# Side-chain preferences at the interface between a minibinder and a Nudix hydrolase domain-containing protein

The target is a Nudix hydrolase domain-containing protein from Bacteroidota, possibly a single domain of it, with the sequence: MKKDIDFHPVTGVKLAIAREKVNGNTEWGVYIINHNMIELKNLMVTSKGYGLINGEETKTSTLRHMIEELGSESIAKIEPIDPKLFALNNEFWVSYYILDQIFDKKFVFVEGSMDEKNVQHIPALDLEGVLHP

The starting design is an 88-residue minibinder with the sequence: MSREEVLKKMKEYAKEAKEVYDLAVKYGAEVLSVWFLKDLVEDAEFYYDVLYNSKDEGVLAMAKRALKRFKEDMEEVKKILKEVEELQ

Predicted starting complex, target first:
């Protein structure tokens, strides 16, 4: 195929949980990556945690963010995340507008997915973390 | 629907869901029902605030799509209200 195939409205939007060192402390964050050749507009992200703690159902508050634009091949830090939440499933709903269409994508980092063995360098962020498949 | 009509409906749905939420908390409804109601109220308020502060046509389109989901969610709110009334 001779045309640009890097325009993938759904699979071209990725989400990662990654860490950085700040004054000797590890700080984790949630990052969105736009690998498309076109900007995302009106990017809306919701996040919530749920699962079992000591056999009891638990749900965190739902957090909500809006970013007006995220350029081609650009990243944004959506929110910090407390590593204590890695014991839960962390669900992110991402909605965005490309040209005249609305797209959605759900990302779930299941309980235990932030195991150190899964942490890798993420080139787009130049950070270590887990990139959602 | 116009921008003003969408804003009015968002506020109406948030208010209705909030009233049921308050009753659900007061009378100890199922945890999942309470969480659903809280999420619905917060979602409707979020879209109201975003739309209130933006004239972007894309924002209006996203809000209209959300309004369709909220209309469906209001059927579940009615079911929860009946359950809560039985707890009184």

The site lies mostly on the target's β-strands. Binder helix 2 places Trp35 against target Thr58 and Lys59, and turns the acidic Asp39, Glu42 and Asp43 toward a basic patch formed by target Lys59 and Arg64. Further along, binder Phe46, Tyr47 and Val50 cover target Met44 and Met66. On helix 3, Val59 rests on target Asn42, Met62 lies among target Asn42, Met44, Ser95, Tyr96, Tyr97 and Ile102, and Arg65 reaches past Ile102 to pair with target Asp104.

All structures and binding outcomes here are computed, and none is measured. Each variant is built on the running best, initially the starting design, and mutations always refer to the binder.

## The two contact helices and the loop between them

Modeling suggests that, with Trp35→Glu, the binder loses much of its affinity for the target. The original indole lies against target Thr58 and Lys59, whereas the variant has no reliable bound arrangement. Glutamate might seem a natural partner for a lysine, but much of a lysine side chain is hydrocarbon. The position probably depends on a broad surface covering that stem, which a small carboxylate cannot supply.

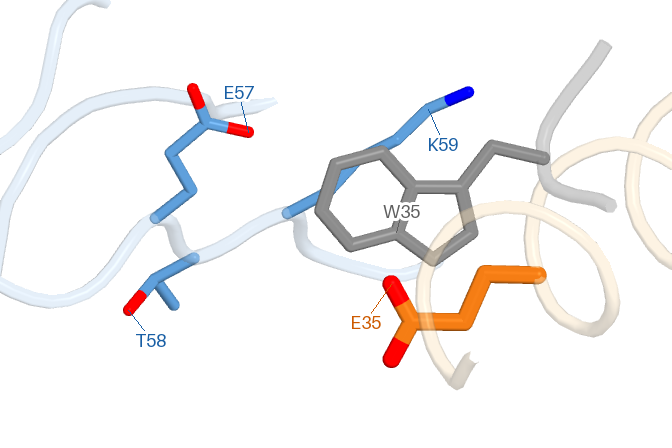
Trp35→Glu beside target Glu57, Thr58 and Lys59, with the old side chain in gray, the new one in orange and target residues in blue. Only one of the repeated predictions is pictured each time, with dashes for its possible hydrogen bonds; the text follows the consensus of the predictions, so the two can differ.

With Gly58→Leu/Met62→Tyr/Arg65→Gln, the design likely ranks far below the running best as a binder. Gly58, which only grazes target Asn42 and Tyr97, acquires a bulky side chain. The flexible, well-surrounded Met62 becomes a rigid aromatic, and position 65 loses the charge that pairs with target Asp104. No dependable complex emerges, and this variant alone cannot assign the loss to any one mutation.

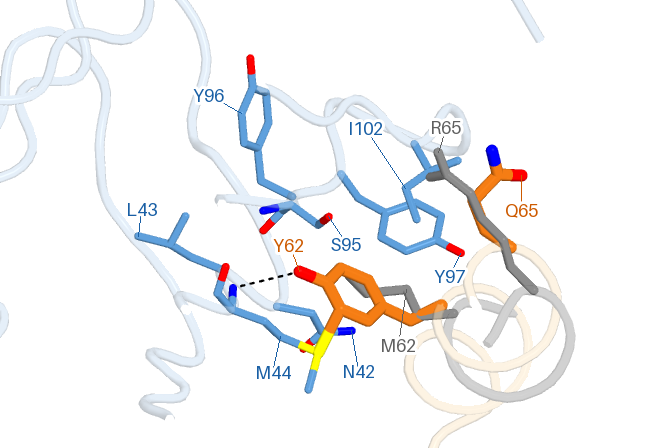
Met62→Tyr and Arg65→Gln, shown with target Asn42, Met44, Tyr97, Ile102 and their neighbors.

For Asp39→Glu, the prediction is a large setback. Aspartate forms salt bridges with target Lys59 and Arg64, a hydrogen bond to Thr62 and a backbone hydrogen bond with Arg64. Glutamate keeps the charge, yet the binder can no longer be placed with confidence. The extra methylene plausibly pushes the carboxylate out of a network that depends on exact reach.

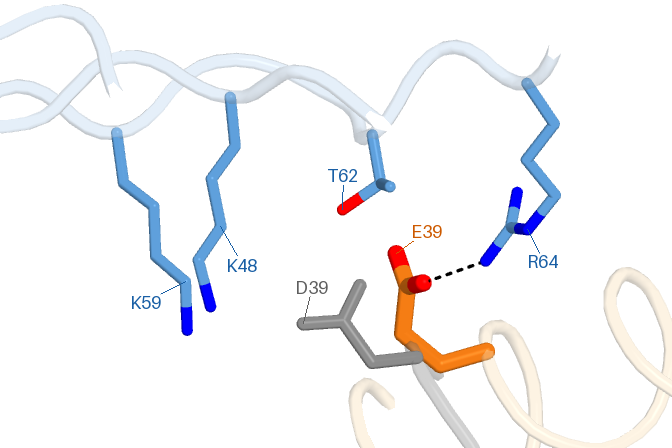
Asp39→Glu among target Lys48, Lys59, Thr62 and Arg64.

Next to the running best, the Asp56→Thr variant is expected to bind far worse. Asp56 sits in the loop between the contact helices and only brushes target Asn42, so its contacts do not explain why the binding mode becomes uncertain. Aspartate often caps the start of a helix, and a change in local structure is one untested possibility.

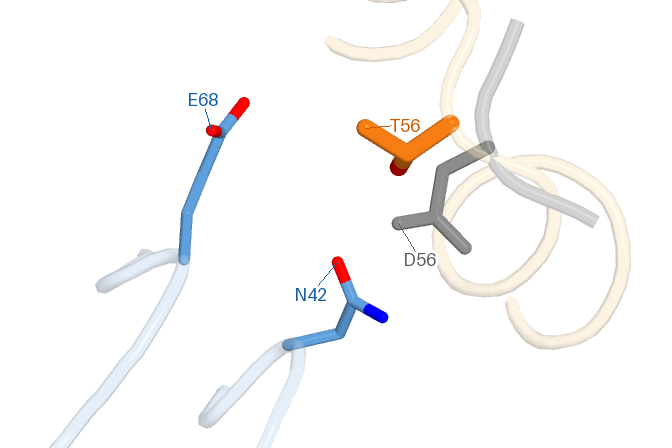
Asp56→Thr near target Asn42 and Glu68.

## The middle of helix 2 and its flanks

Modeling suggests that the binder gains affinity with Phe46→Trp. Like the phenyl ring before it, the indole lies against target Met44 and Arg64, while elsewhere binder Asp39 loses its salt bridge to Arg64. Since the ring's partners are unchanged, the gain may come from fuller coverage of the methionine and the flat guanidinium group. Trp46 is carried forward in the new running best.

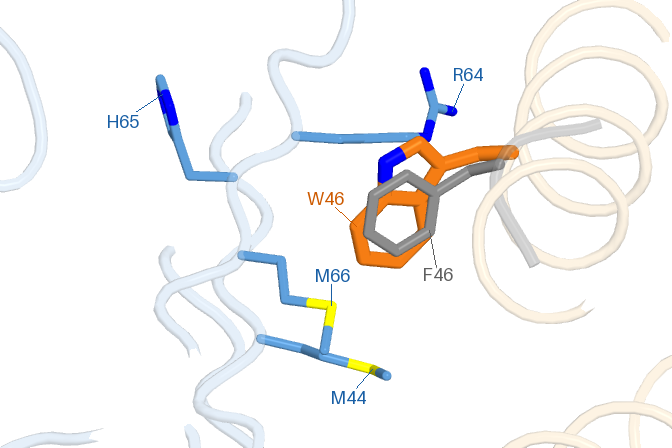
Phe46→Trp against target Met44, Arg64, His65 and Met66.

With Leu32→Val/Asp43→Lys/Arg65→Lys, the binder likely falls far below the running best. No credible docked structure remains. Leu32 makes only glancing contact with target Glu57, and a lysine at 65 could in principle still pair with target Asp104. The charge reversal at 43 is the most obvious suspect, because it turns a salt bridge with target Arg64 into a likely repulsion, but its effect is not isolated.

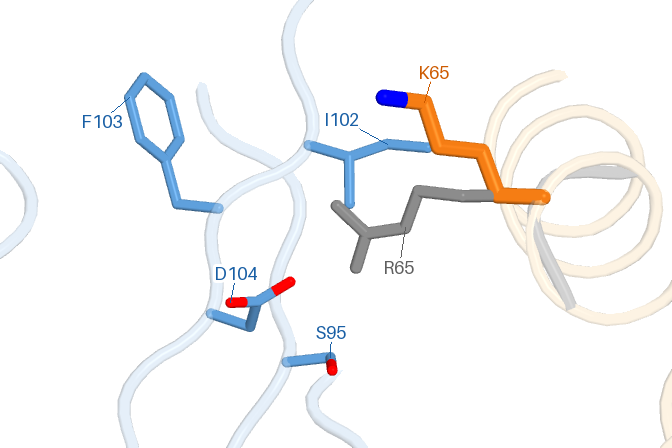
Arg65→Lys, with the variant superposed on the earlier design's pose, near target Ser95, Ile102, Phe103 and Asp104.

The computed result for Leu32→Glu/Asp43→Ile/Ala61→Ile is a large setback. The variant has no well-defined position on the target, and each mutation offers a possible cause. Glu32 brings a negative charge near target Glu57, Ile43 cannot pair with target Arg64, and Ile61 adds branched bulk where alanine just reaches target Tyr97 and Ile102. Both variants lacking Asp43 fare badly, which suggests a role for that aspartate without proving it.

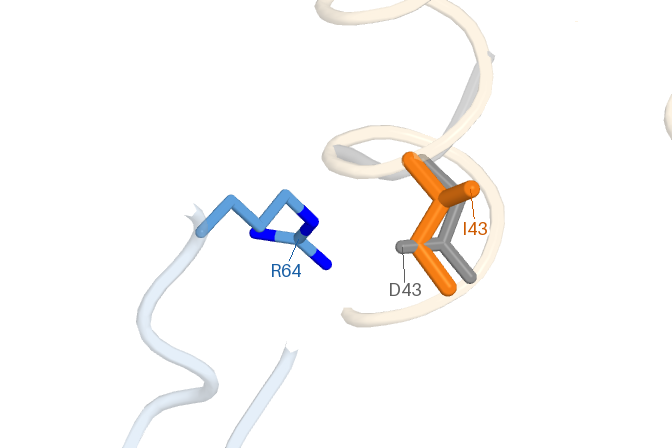
Asp43→Ile beside target Arg64, with the variant superposed on the earlier design's pose.

Compared with the running best, the Tyr47→Phe variant is predicted to bind far worse. Tyr47 rests on target Met44, a contact that phenylalanine should also be able to make, yet removing the hydroxyl leaves no trustworthy complex. The contacts do not account for this result.

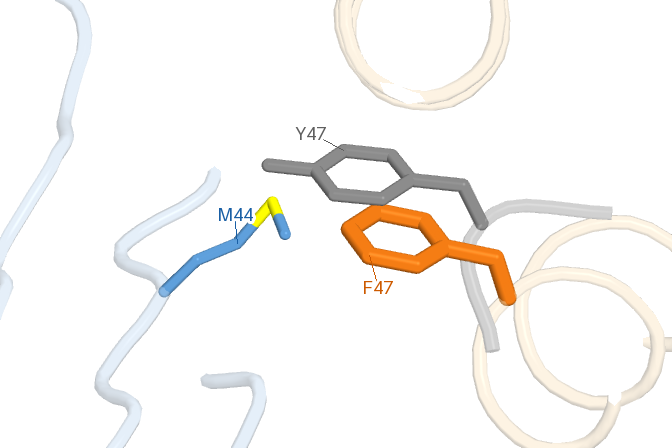
Tyr47→Phe beside target Met44.

## Helix 3, from target Asn42 to Asp104

Modeling indicates a large loss of affinity upon Gly58→Leu. Glycine skims target Asn42 and Tyr97, and with leucine the binder finds no convincing fit. The absence of a side chain may be what lets helix 3 approach closely. This mutation could by itself explain the earlier loss with Gly58→Leu/Met62→Tyr/Arg65→Gln, so the effects of Tyr62 and Gln65 remain open.

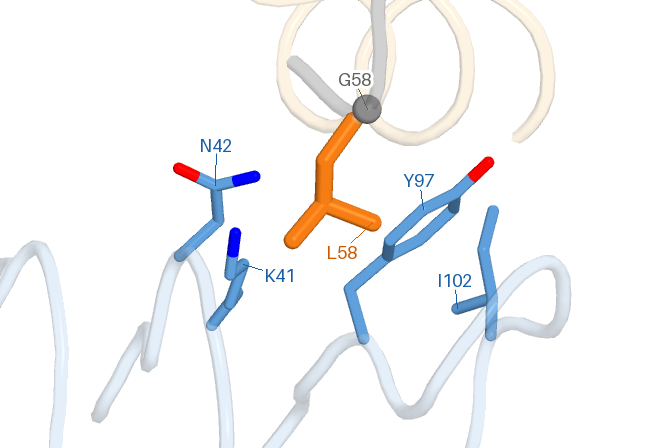
Gly58→Leu, with the variant superposed on the earlier design's pose, near target Lys41, Asn42, Tyr97 and Ile102.

With Val59→Ser, the design likely ranks far below the running best. Valine leans on target Asn42, while the serine variant has no reliable bound structure. Serine is smaller and more polar, so it may remove nonpolar packing that helps seat the beginning of helix 3.

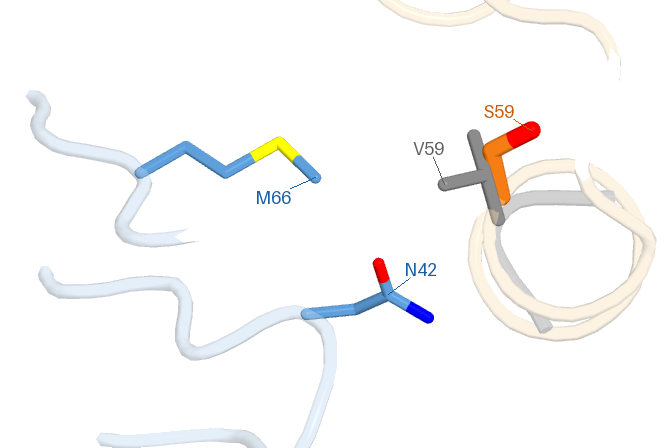
Val59→Ser near target Asn42 and Met66, with the variant superposed on the earlier design's pose.

For Arg65→His, the prediction is an improvement. Arginine lies on target Ile102 and forms a salt bridge with Asp104, whereas histidine nestles against both and hydrogen-bonds to Asp104. Along helix 2, Asp39 regains its salt bridge to target Arg64, Glu42 packs against that arginine, and Trp46 reaches target Thr46. Binder Val59 and Met62 meanwhile lose contact with target Asn42. The compact ring may let the whole binder settle differently on the strands. His65 joins Trp46 in the running best.

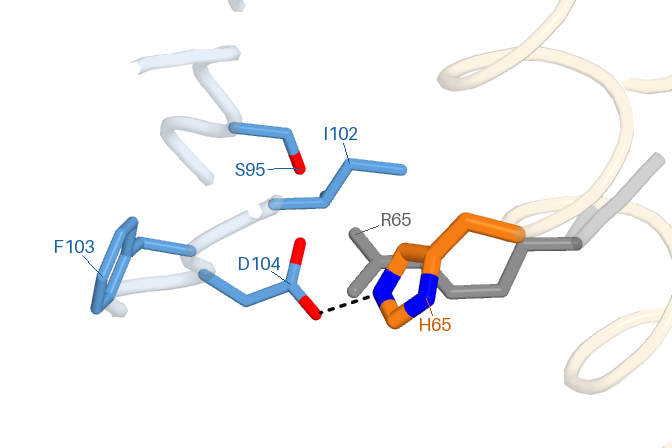
Arg65→His with target Ser95, Ile102, Phe103 and Asp104.

Next to this running best, the Arg69→Met variant is expected to bind worse. Arg69 has no stable partner on the target, and methionine finds one in Trp93. However, binder Glu42, Trp46 and Val50 lose their packing against target Arg64, Thr46 and Met44, respectively. A new contact at the edge appears to come at the expense of the central fit.

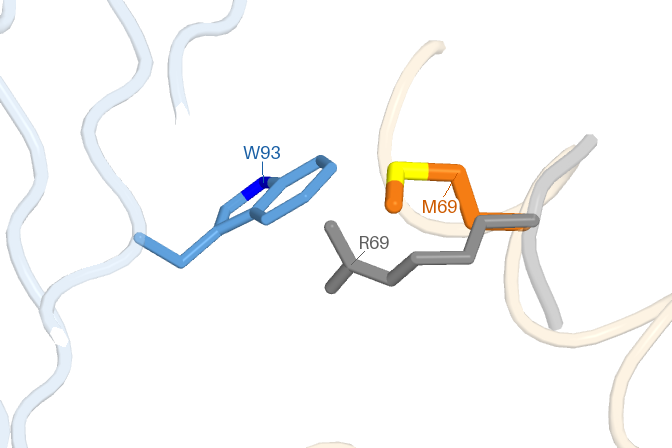
Arg69→Met beside target Trp93.

Modeling suggests that the binder loses affinity with Arg69→His. The histidine adds a hydrogen bond to target Asp104, but binder Asp39 loses its salt bridge to target Arg64, Glu42 its packing on that residue, and Trp46 its contact with target Thr46. Both replacements at 69 engage the target while loosening helix 2, perhaps by tilting the binder. Arg69 is retained.

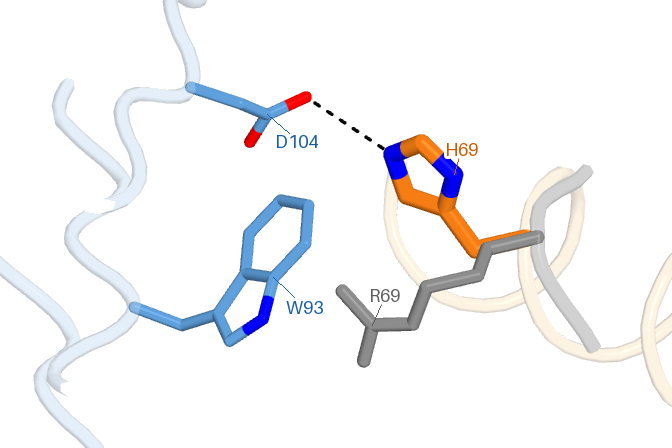
Arg69→His near target Trp93 and Asp104.

With Met62→Lys, the binder likely ranks far below the running best. Methionine fits among target Ser95, Tyr96, Tyr97 and Ile102, and the lysine variant cannot be docked with confidence. Both side chains are long and flexible, so the probable cause is the cost of taking a charged amine out of water and into a largely nonpolar pocket.

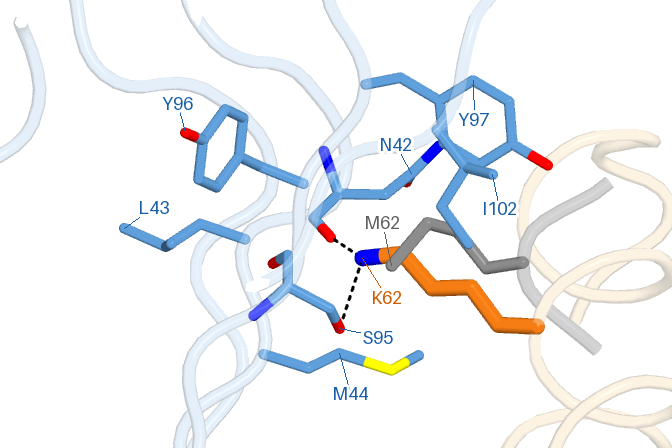
Met62→Lys among target Asn42, Met44, Ser95, Tyr96, Tyr97 and Ile102.

The computed result for His65→Lys is a setback. Lysine keeps the contact with target Ile102 and forms a salt bridge with Asp104, and binder Met62 returns to target Asn42, much as with the original arginine. The Asp39 salt bridge and Glu42 packing at target Arg64 disappear, as does the contact of Val50 with target Met44. Histidine thus outranks both long cations, which suggests that shape matters more here than a full charge, and it stays in the running best.

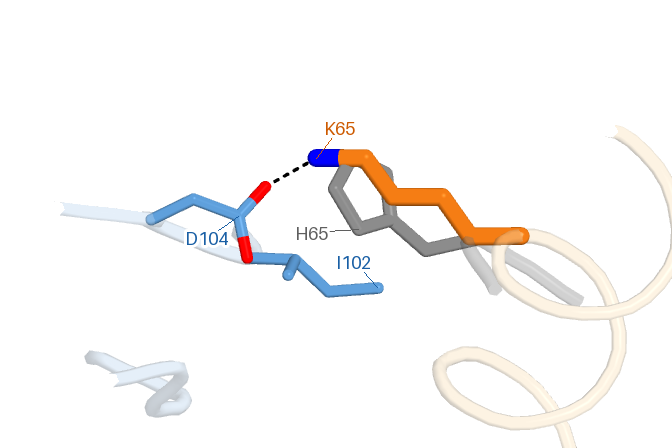
His65→Lys beside target Ile102 and Asp104.

## The start of helix 2 and the pocket around binder position 62

Next to the running best, the Val31→Lys/Leu32→Arg/Met62→His variant is predicted to bind better. Val31 rests on target Glu57 and Leu32 hardly reaches it, so neither complements the acidic character of this edge. In their place, Lys31 forms a salt bridge with target Glu56 and a hydrogen bond to the backbone of target Glu57, while Arg32 pairs with that residue's carboxylate. His62 keeps methionine's contacts with target Ser95, Tyr96 and Ile102, exchanges Tyr97 for Met44, and hydrogen-bonds to the backbone of Asn42. Unlike lysine, histidine can readily remain neutral in such a pocket.

Elsewhere, the binder's own Glu57 comes to rest on target Tyr97, and Ala61 on target Ile102. Binder Glu42, Trp46 and Val50 lose the same packing as in the Arg69→Met variant, so those losses alone do not decide an outcome. Charge complementarity and the new pocket hydrogen bond may both contribute, but no mutation can be credited separately. All three are carried forward.

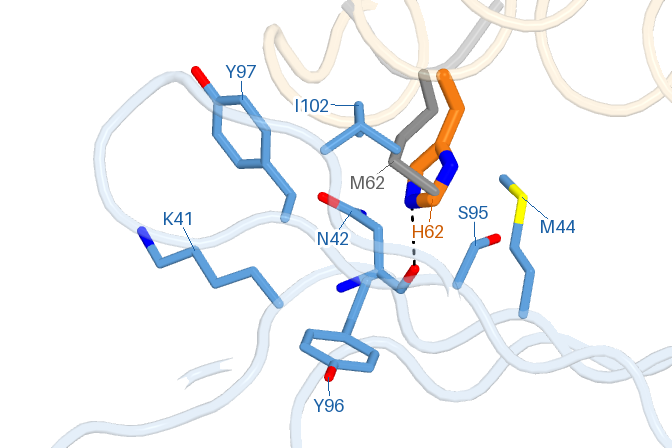
Met62→His among target Lys41, Asn42, Met44, Ser95, Tyr96, Tyr97 and Ile102.

## The interface as a whole

The best design overall carries Val31→Lys/Leu32→Arg/Phe46→Trp/Met62→His/Arg65→His. It has a confidently modeled interface and is predicted to bind far better than the starting design.

Its sequence is: MSREEVLKKMKEYAKEAKEVYDLAVKYGAEKRSVWFLKDLVEDAEWYYDVLYNSKDEGVLAHAKHALKRFKEDMEEVKKILKEVEELQ

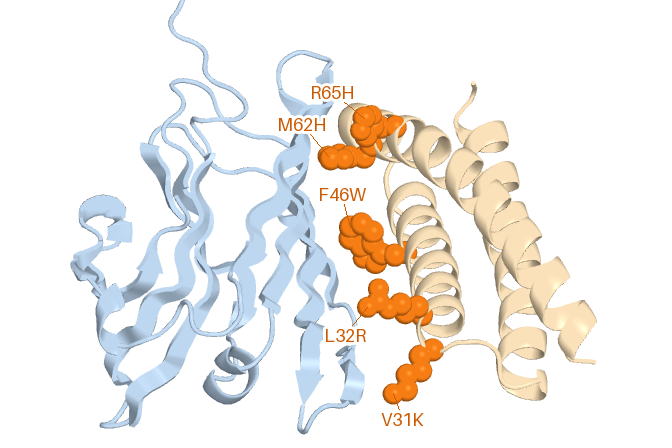
The final complex, with the target in pale blue, the binder in pale orange and side chains that differ from the start as orange spheres.

The predictions favor a helix 2 whose chemistry follows the target surface beneath it. Basic residues at 31 and 32 face target Glu56 and Glu57, although their benefit is seen only together with His62. Tryptophan at 35 covers target Glu57, Thr58 and Lys59. The short Asp39 engages target Lys48, Lys59, Thr62 and Arg64, with Glu42 and Asp43 also pairing with the arginine. Trp46, Tyr47 and Val50 then provide aromatic and nonpolar cover for target Met44 and Met66.

On helix 3, the predictions favor glycine at 58, valine at 59, a side chain at 62 that can fill the pocket without a charge, and a compact hydrogen-bonding histidine at 65 against target Ile102 and Asp104. They disfavor an acid at 35, bulk at 58, serine at 59, lysine at 62, added contacts from 69 that disturb helix 2 and, less certainly, removal of the acid at 43. Even the modest changes Asp39→Glu, Tyr47→Phe and Asp56→Thr carry large predicted penalties, so the original side chains are the favored choice at those positions.